Engineer: The target is an HxlR family transcriptional regulator from Streptomyces, possibly a single domain of it: MTRERAQDPNVCGVTAAIAVIDGKWKTVLLWVLESGPHRPAELRRRLPGLSEKVLTQALREMETDGLVHREVHDVLPLKTVYSLTDFGRELSEALAPLSDWGHRRLEKMAAP

The starting minibinder is: SSLLRRRRRARRRARLFIYAYIRAVAEDGDDISDDDYDRIIRTAYRFYLGDDDDDDDDDDDFESPEYREFRRDMFDYIRIVRARLA

Folding the sequences together gives this model.
């Protein structure tokens, strides 16, 4: 599923939602930002292996999709802070019961 | 009890967070050290099992019996996930 198909009004809502988080770091970033606003340096410190290039691209895409808000404080040194929008928080909350369902399935498959 | 159920839910959410992280780094082919795994486990603990108002990144007591149990469980989980993704 591409980002262009996710914006097609004829695609089903589940498909559209999956396409919005279709990036290896986007779900991780969504959940980190659920705990509060973060500067890019804080995100990279908490997520070892996340390069600056990959982080910047993912945050820009999430901003374009309306999931995160970028705020620039004009006090030197300049500080850029990312936070979830109300829409991004709604997506994060929608993923919670889905994750619970998936975890319960894993428990059922592991049980005798 | 509701406290036990909330802690079980928090541990499940921590596992999903760690799973998503492992998927992300596995696609990059990066060698993730044990120290890096320790850092991600501390992050998960802070977000899901710690206090919400914790704004100090190195004041957390990661020596508690509760954390040591969590850490052991998460390393076991990481080993399983890595084997499945190999």
């Amino acid at each position: 599923m591409t980002r262009e198909r996710a914006q097609d009004p004829n695609v089903c809502g589940v498909t559209a939602a999956i396409a919005v988080i279709d990036g290896k770091w986007k779900t991780v970033l969504l959940w980190v930002l659920e705990s509060g606003p973060h500067r890019p340096a804080e995100l990279r410190r908490r997520l070892p292996g996340l390069s600056e290039k990959v982080l910047t691209q993912a945050l820009r895409e999430m901003e374009t999709d309306g999931l995160v808000h970028r705020e620039v404080h004009d006090v030197l040194p300049l500080k850029t802070v990312y936070s979830l929008t109300d829409f991004g928080r709604e997506l994060s909350e929608a993923l919670a019961p889905l994750s619970d369902w998936g975890h319960r399935r894993l428990e059922k498959m592991a049980a005798p | 009890s509701s406290l036990l159920r909330r802690r079980r839910r928090a541990r499940r959410r921590a596992r999903l967070f760690i799973y998503a992280y492992i998927r992300a780094v596995a696609e990059d082919g990066d060698d993730i050290s044990d120290d890096d795994y320790d850092r991600i486990i501390r992050t998960a603990y802070r977000f899901y099992l710690g206090d919400d108002d914790d704004d100090d990144d190195d004041d957390d007591d990661f020596e508690s019996p509760e954390y040591r149990e969590f850490r052991r469980d998460m390393f076991d989980y990481i080993r399983i996930v890595r084997a499945r993704l190999a």

Analyst: Every structure and outcome here is a computed prediction, with no experimental confirmation.

Engineer: The first design has F17V and E27Q. In binder helix 1, F17 rests against target V28, W31 and V32, and E27 against target K24. What would you expect?

Analyst: Weaker binding, probably. The prediction no longer places the binder with confidence, so the new contacts are unknown. Valine may leave a hydrophobic patch underfilled, though the lost charge beside K24 could also matter. The starting sequence remains the working design.

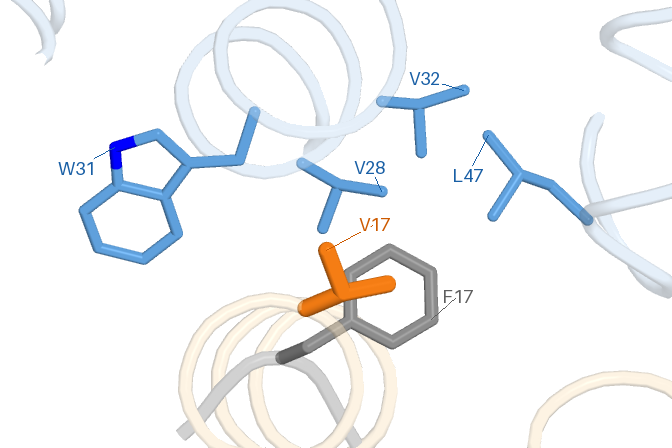
F17V beside target V28, W31, V32 and L47, with the old side chain gray, the new one orange and the target's residues blue. These views use one predicted model apiece and draw its polar contacts as dashes; a bond that most other predictions lack is treated as absent in the text.

Engineer: Binder R12 lies against target H103, and binder R46, in helix 2, sits near the target's own R46. With R12E and R46L, is binding preserved, improved or reduced?

Analyst: Preserved, by prediction, and neither swap is kept. E12 only grazes H103, and L46 makes no lasting contact. Removing the like-charge pairing brings no net gain here.

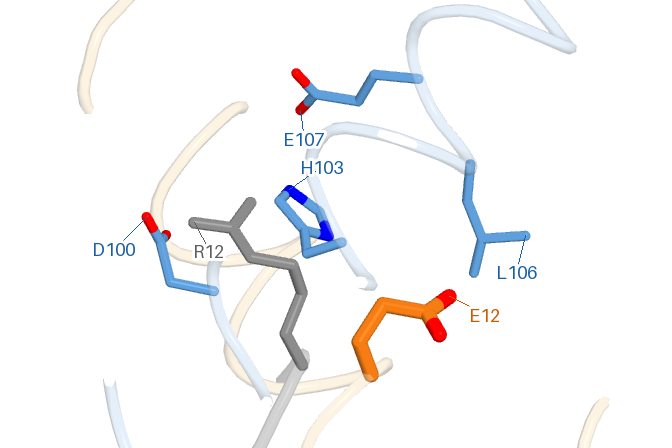
R12E near target D100, H103, L106 and E107.

Engineer: Imagine L16D with D52P. Binder L16 touches target W31 and S99, while D52 is in a loop with no stable target contact. How would affinity compare?

Analyst: Higher predicted affinity, making this the working design. D16 keeps the W31 contact and hydrogen bonds to target S99 and H103. Binder R12 gains a salt bridge to target D100, while R15 leaves H103. A carboxylate plausibly suits these polar partners better than leucine, although P52, still off the interface, may contribute.

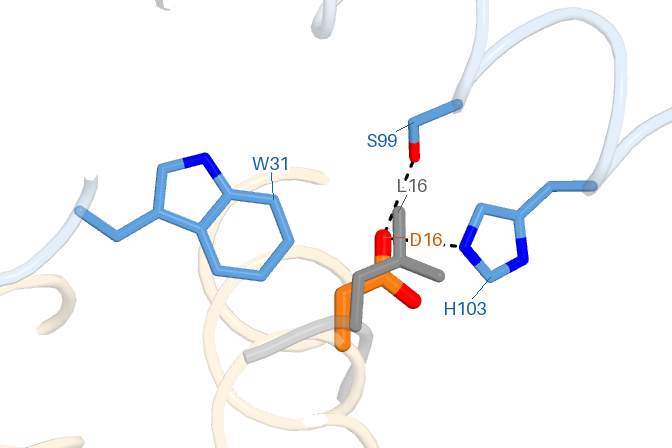
L16D with target W31, S99 and H103.

Engineer: Do R39V, F47M and D53A enhance binding? In helix 2, binder R39 touches target P48, and F47 touches target V32, S35 and R46. Loop residue D53 has no lasting contact.

Analyst: Yes, in the prediction, and all three join the working design. V39 meets target R46 and P48, M47 settles against W31 and V32, and A53 stays clear. Binder F17 and I40 now reach target L47, and T43 hydrogen bonds to the backbone of target R46. Helix 2 seems to sit more snugly, but no single swap can take the credit.

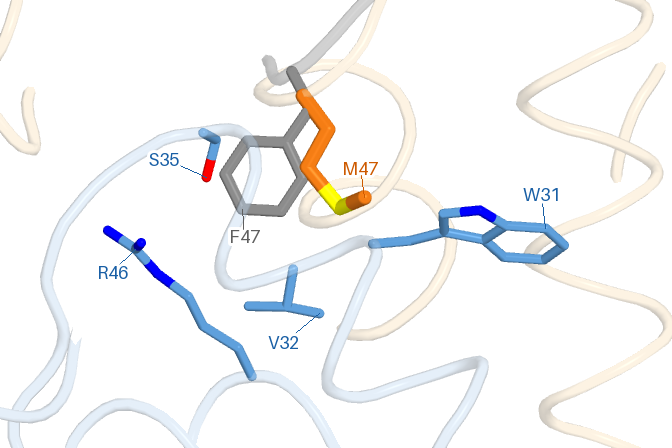
F47M among target W31, V32, S35 and R46.

Engineer: Would F17N and D28W be worth keeping? Binder F17 covers target V28, W31, V32 and L47. Binder D28 forms a salt bridge with target K24 and a hydrogen bond with W25.

Analyst: No, predicted binding declines sharply. N17 retains only W31, and W28 leans on W25 without either polar link. Binder T43 also shifts from target R46 to W31, and M47 loses V32. Stripping both hydrophobic cover and a charge pair probably explains the drop.

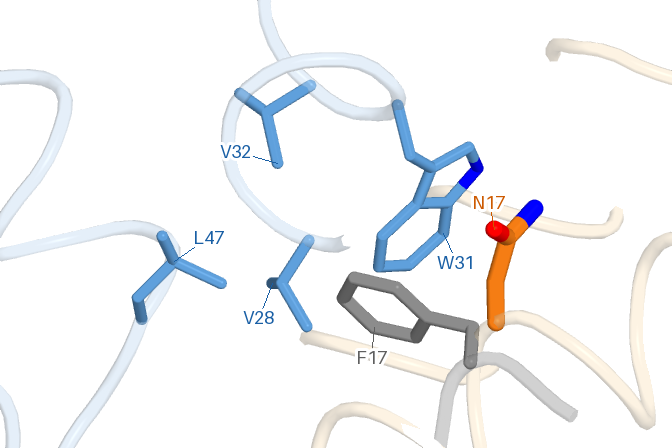
F17N with target V28, W31, V32 and L47.

Engineer: Which way does affinity move with R9M and I40E? Binder R9 just brushes target D100, and I40 rests on target L47.

Analyst: Downward, as modelled. M9 makes no lasting contact, and E40 touches target P48 instead. Binder Y21 and D36 lose P48, with the Y21 hydrogen bond moving to the backbone of target G49. A charge may fit poorly against this nonpolar stretch of loop, though losing arginine near D100 could also cost something.

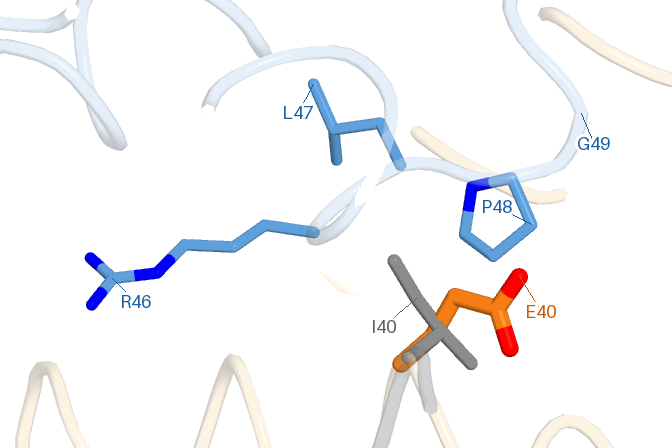
I40E beside target R46, L47, P48 and G49.

Engineer: What would you expect from R13K and Y48V? Binder R13 has no stable contact in the working design, and Y48 grazes target W31.

Analyst: Roughly unchanged predicted binding, so neither is adopted. K13 touches W31 and forms a salt bridge with target E34, but V48 is out of contact and binder M47 loses target V32. The gains and losses may cancel.

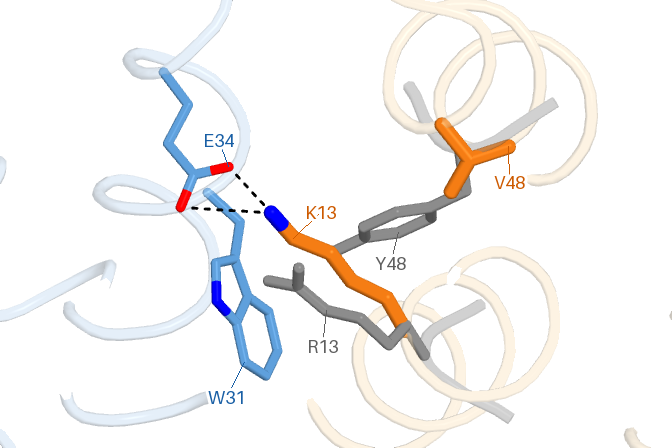
R13K and Y48V near target W31 and E34.

Engineer: Take F17M and A24P. Binder F17 lies on its hydrophobic patch, and A24 sits against target K24 and W25. Is binding preserved, improved or reduced?

Analyst: Greatly reduced, the prediction says. M17 keeps V28, W31 and V32 but misses L47, while P24 has the same neighbors as alanine. The hydrogen bonds from binder D28 and T43 vanish, as does the I40 contact with L47. Proline lacks the backbone NH a helix needs and may distort helix 1, but its effect can't be separated from methionine's.

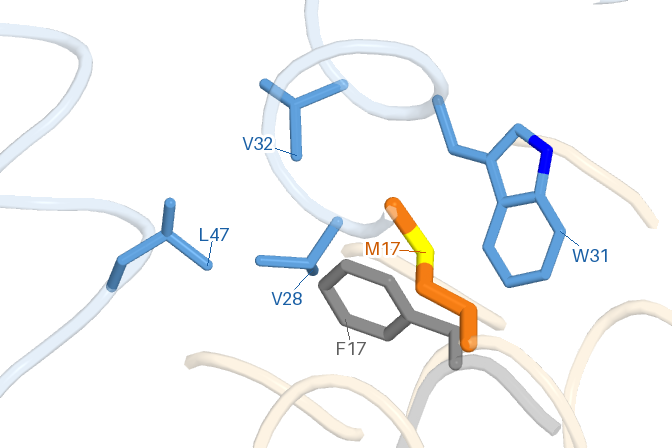
F17M with target V28, W31, V32 and L47.

Engineer: Imagine R13H, D28L and M47H together. Binder R13 has no steady partner, D28 bonds to target K24 and W25, and M47 touches target W31 and V32. How would affinity compare?

Analyst: Far lower predicted affinity, with no reliable binding arrangement to inspect. Leucine cannot make aspartate's polar bonds, and histidine is more polar than methionine for a hydrophobic site. Both are plausible causes.

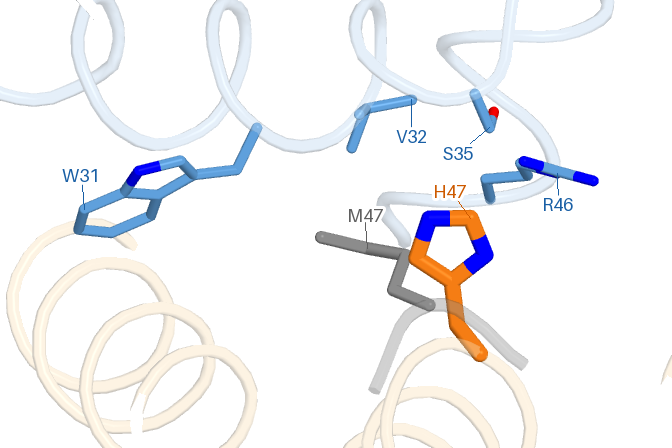
M47H near target W31, V32, S35 and R46.

Engineer: Do R9Q and F17W enhance binding? Binder R9 lightly touches target D100, and F17 spans target V28, W31, V32 and L47.

Analyst: No, they reduce predicted binding. Q9 still skims D100. W17 keeps all of phenylalanine's partners and adds a hydrogen bond to the V28 backbone. Binder Y21 gains V28, while I40 loses L47. These contacts don't readily explain the decline; the larger ring may crowd the site, or the charge at position 9 may matter.

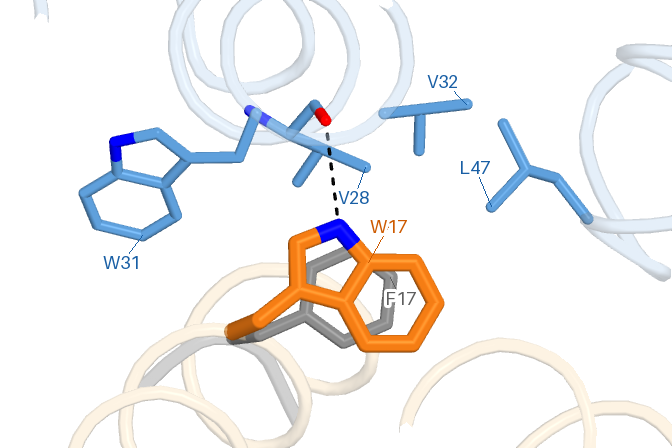
F17W against target V28, W31, V32 and L47.

Engineer: Would V25F and T43E be worth keeping? Binder V25 touches target W25, and T43 lies against target R46, hydrogen bonding to its backbone.

Analyst: No, computed binding declines. F25 reaches target G49 as well as W25, and E43 trades the backbone bond for a salt bridge with R46. However, binder D28 loses its bond to W25, and V39 loses R46. The larger side chains may push their neighbors out of place.

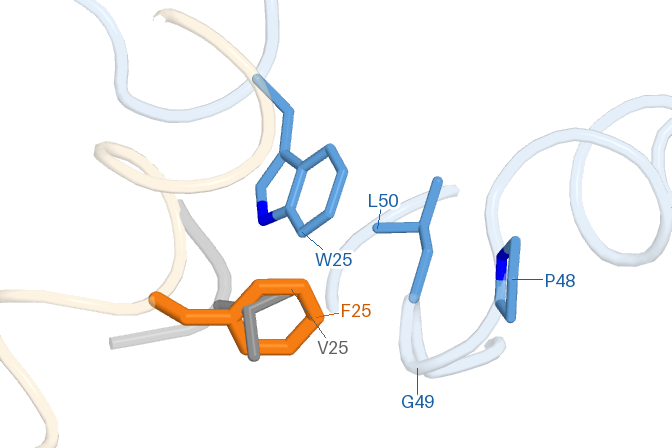
V25F near target W25, P48, G49 and L50.

Engineer: Which way does affinity move with R13K and D30A? Binder R13 has no lasting contact, and D30, in a loop, grazes target G49.

Analyst: Upward in the prediction, and both enter the working design. K13 has no stable partner here, and A30 still only grazes G49, so the contacts don't explain the gain. R13K was neutral alongside Y48V, which hints at D30A without isolating it.

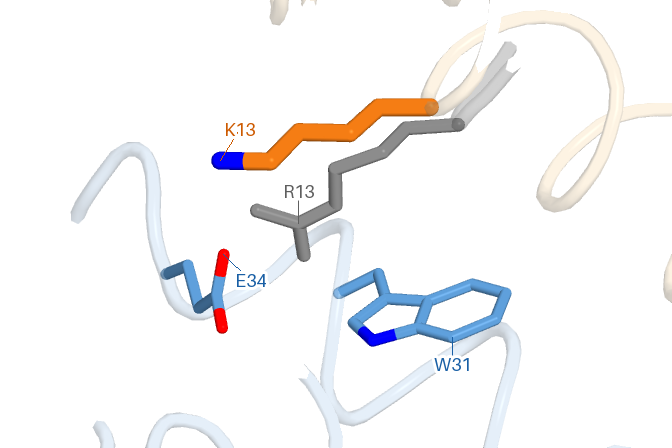
R13K near target W31 and E34.

Engineer: What would you expect from D38E in helix 2 and E63K in a loop? Neither binder position holds a target contact.

Analyst: About the same predicted binding, and they aren't kept. Both new side chains also stay off the target, which probably explains why even a charge reversal is tolerated.

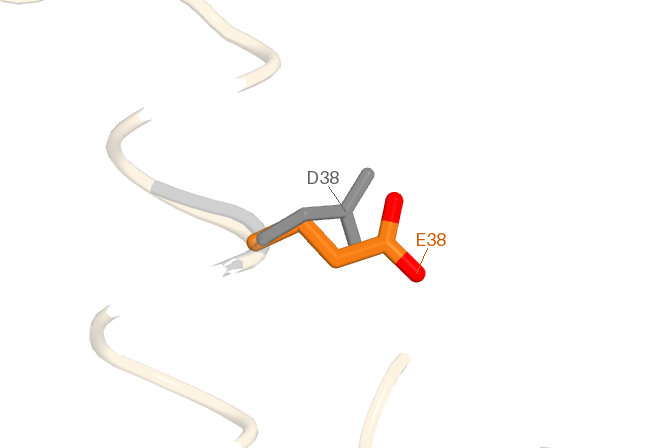
D38E, with no target residue close enough to be drawn.

Engineer: Binder E27 lies against target K24, and I40 against target L47. With E27L and I40K, is binding preserved, improved or reduced?

Analyst: Heavily reduced, as modelled. L27 still touches K24 but offers no complementary charge. K40 barely reaches target P48, and binder V39 loses target R46. Both charges tried at position 40 accompany declines, suggesting it prefers a nonpolar residue, though the E27 swap may share the blame.

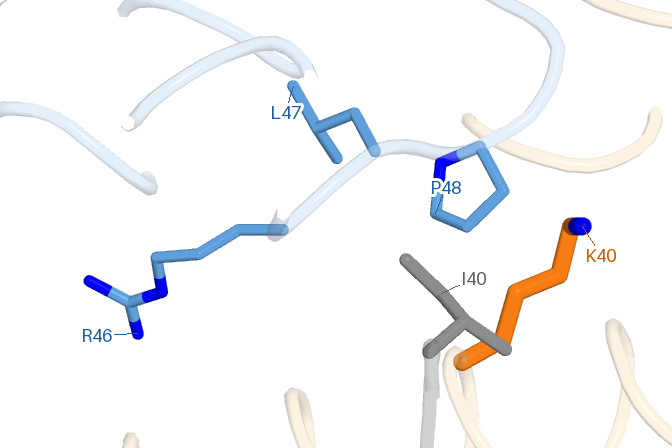
I40K beside target R46, L47 and P48.

Engineer: Imagine V25A with I40V, shortening the binder side chains on target W25 and L47. How would affinity compare?

Analyst: Comparable predicted affinity, so the working design stands. A25 still touches W25, and V40 shifts to target P48. Smaller nonpolar residues seem sufficient, and the contact from position 40 to L47 looks dispensable.

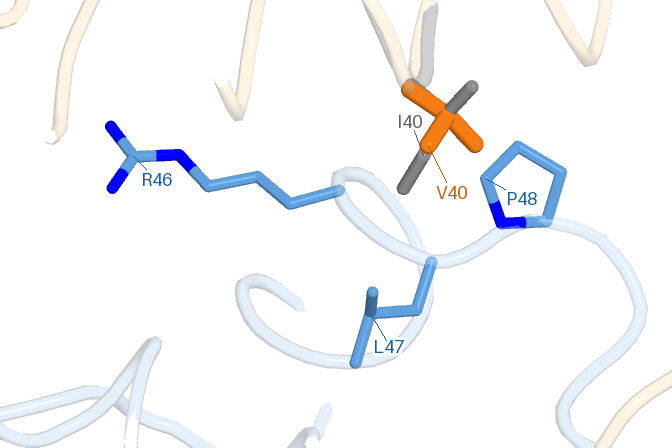
I40V with target R46, L47 and P48.

Engineer: Do R5E, V25A and D54G enhance binding? Of these binder residues, only V25 has a steady contact, with target W25.

Analyst: No, predicted binding is essentially unaltered, and none is retained. E5 in helix 1 and G54 in a loop stay off the target. A25 again reaches W25, so a methyl group appears to be enough there.

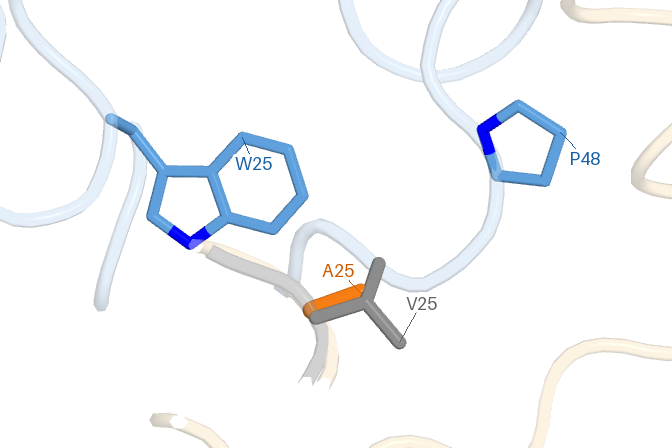
V25A near target W25 and P48.

Engineer: Would I40V and T43V be worth keeping? Binder I40 touches target L47, and T43 bonds to the backbone of target R46.

Analyst: Not especially; computed binding barely changes. V40 moves to P48, and V43 stays against R46 without the hydrogen bond. Binder F17 loses L47, and the two R46 side chains separate. Valine resembles threonine in shape, so fit may matter more than that bond.

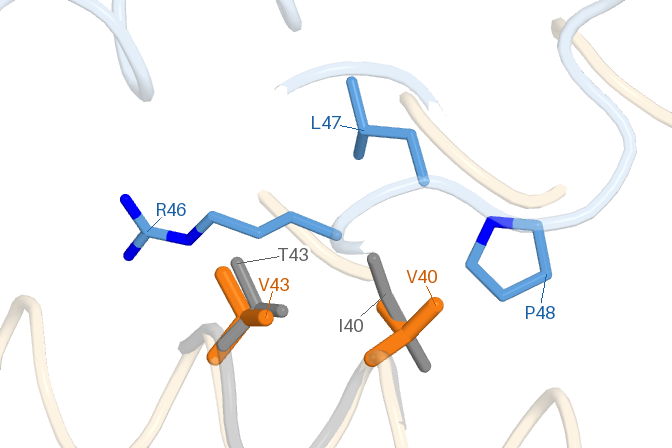
I40V and T43V beside target R46, L47 and P48.

Engineer: Which way does affinity move with R15Y, T43V and D54G? Binder R15 and D54 have no stable contacts, while T43 touches and bonds to target R46.

Analyst: It stays put in the prediction, so none carries forward. Y15 and G54 remain uninvolved, and V43 keeps touching R46. The like-charged arginines part again, and binder K13 gains target W31 and a salt bridge with E34. That bridge has now appeared twice without a net benefit, suggesting it is peripheral.

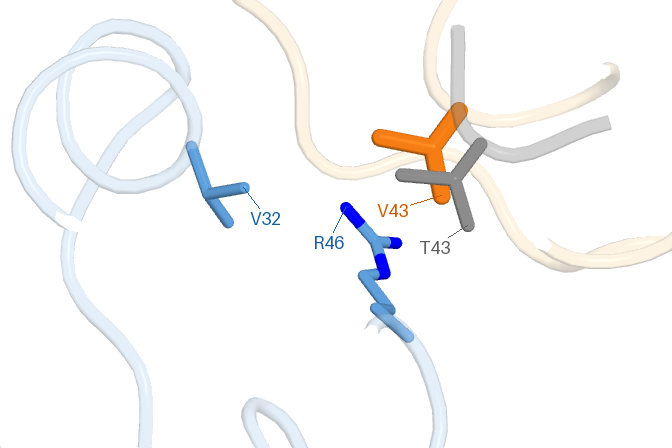
T43V near target V32 and R46.

Engineer: What would you expect from S33T and I40V? Binder S33 is a loop residue without a lasting contact, and I40 rests on target L47.

Analyst: Roughly unchanged predicted binding, leaving the working design as it is. T33 stays off the target, and V40 again meets P48, apparently an adequate substitute for L47.

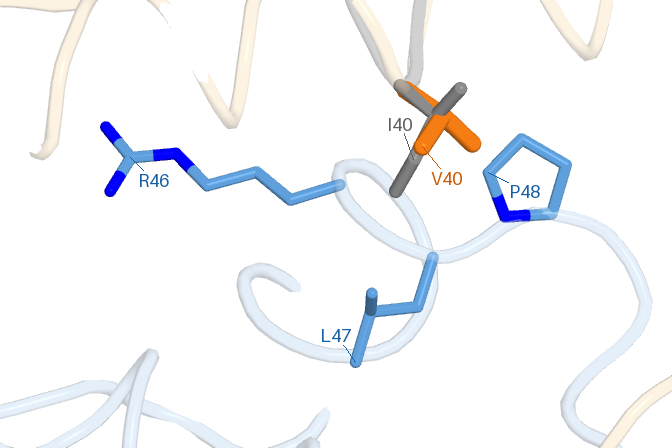
I40V next to target R46, L47 and P48.

Engineer: Which design comes out best overall?

Analyst: The one carrying R13K, L16D, D30A, R39V, F47M, D52P and D53A. It has a confidently modelled interface and far better predicted binding than the start. Its sequence is: SSLLRRRRRARRKARDFIYAYIRAVAEDGADISDDDYDVIIRTAYRMYLGDPADDDDDDDDFESPEYREFRRDMFDYIRIVRARLA

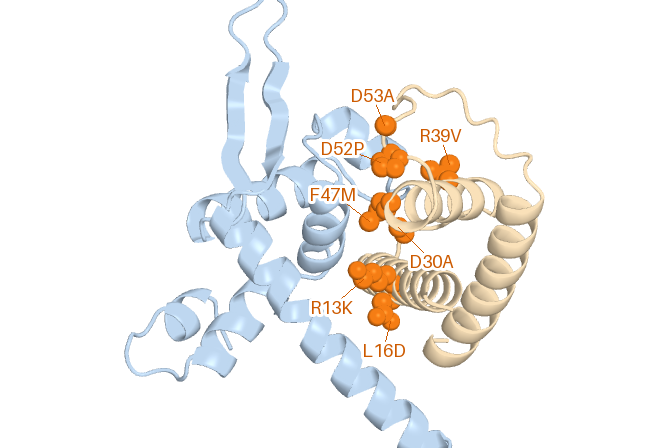
The whole final complex, with the target pale blue, the binder pale orange and the side chains that differ from the start as orange spheres.

Engineer: So what does this target want from a binder?

Analyst: The predictions favor a hydrophobic center with matched polar edges. Binder F17 and M47 cover the patch around target W31 and V32, and every design replacing F17 fares worse, though always with a second swap. Binder Y21, A24 and a small nonpolar residue at 25 meet target W25. Along target R46 to P48, the favored residues are valine at 39, isoleucine or valine at 40, and threonine or valine at 43.

At one edge, the predictions favor acidic binder residues at 27 and 28 beside target K24. At the other, they favor D16 bonding to target S99 and H103, with R9 and R12 facing D100, although R12 appears replaceable.

They disfavor designs with a charge at 40, proline at 24, histidine at 47, nonpolar replacements at 27 or 28, or larger residues at 25 and 43 together. Those warnings all come from combined swaps, and an added salt bridge or hydrogen bond does not by itself ensure better predicted binding.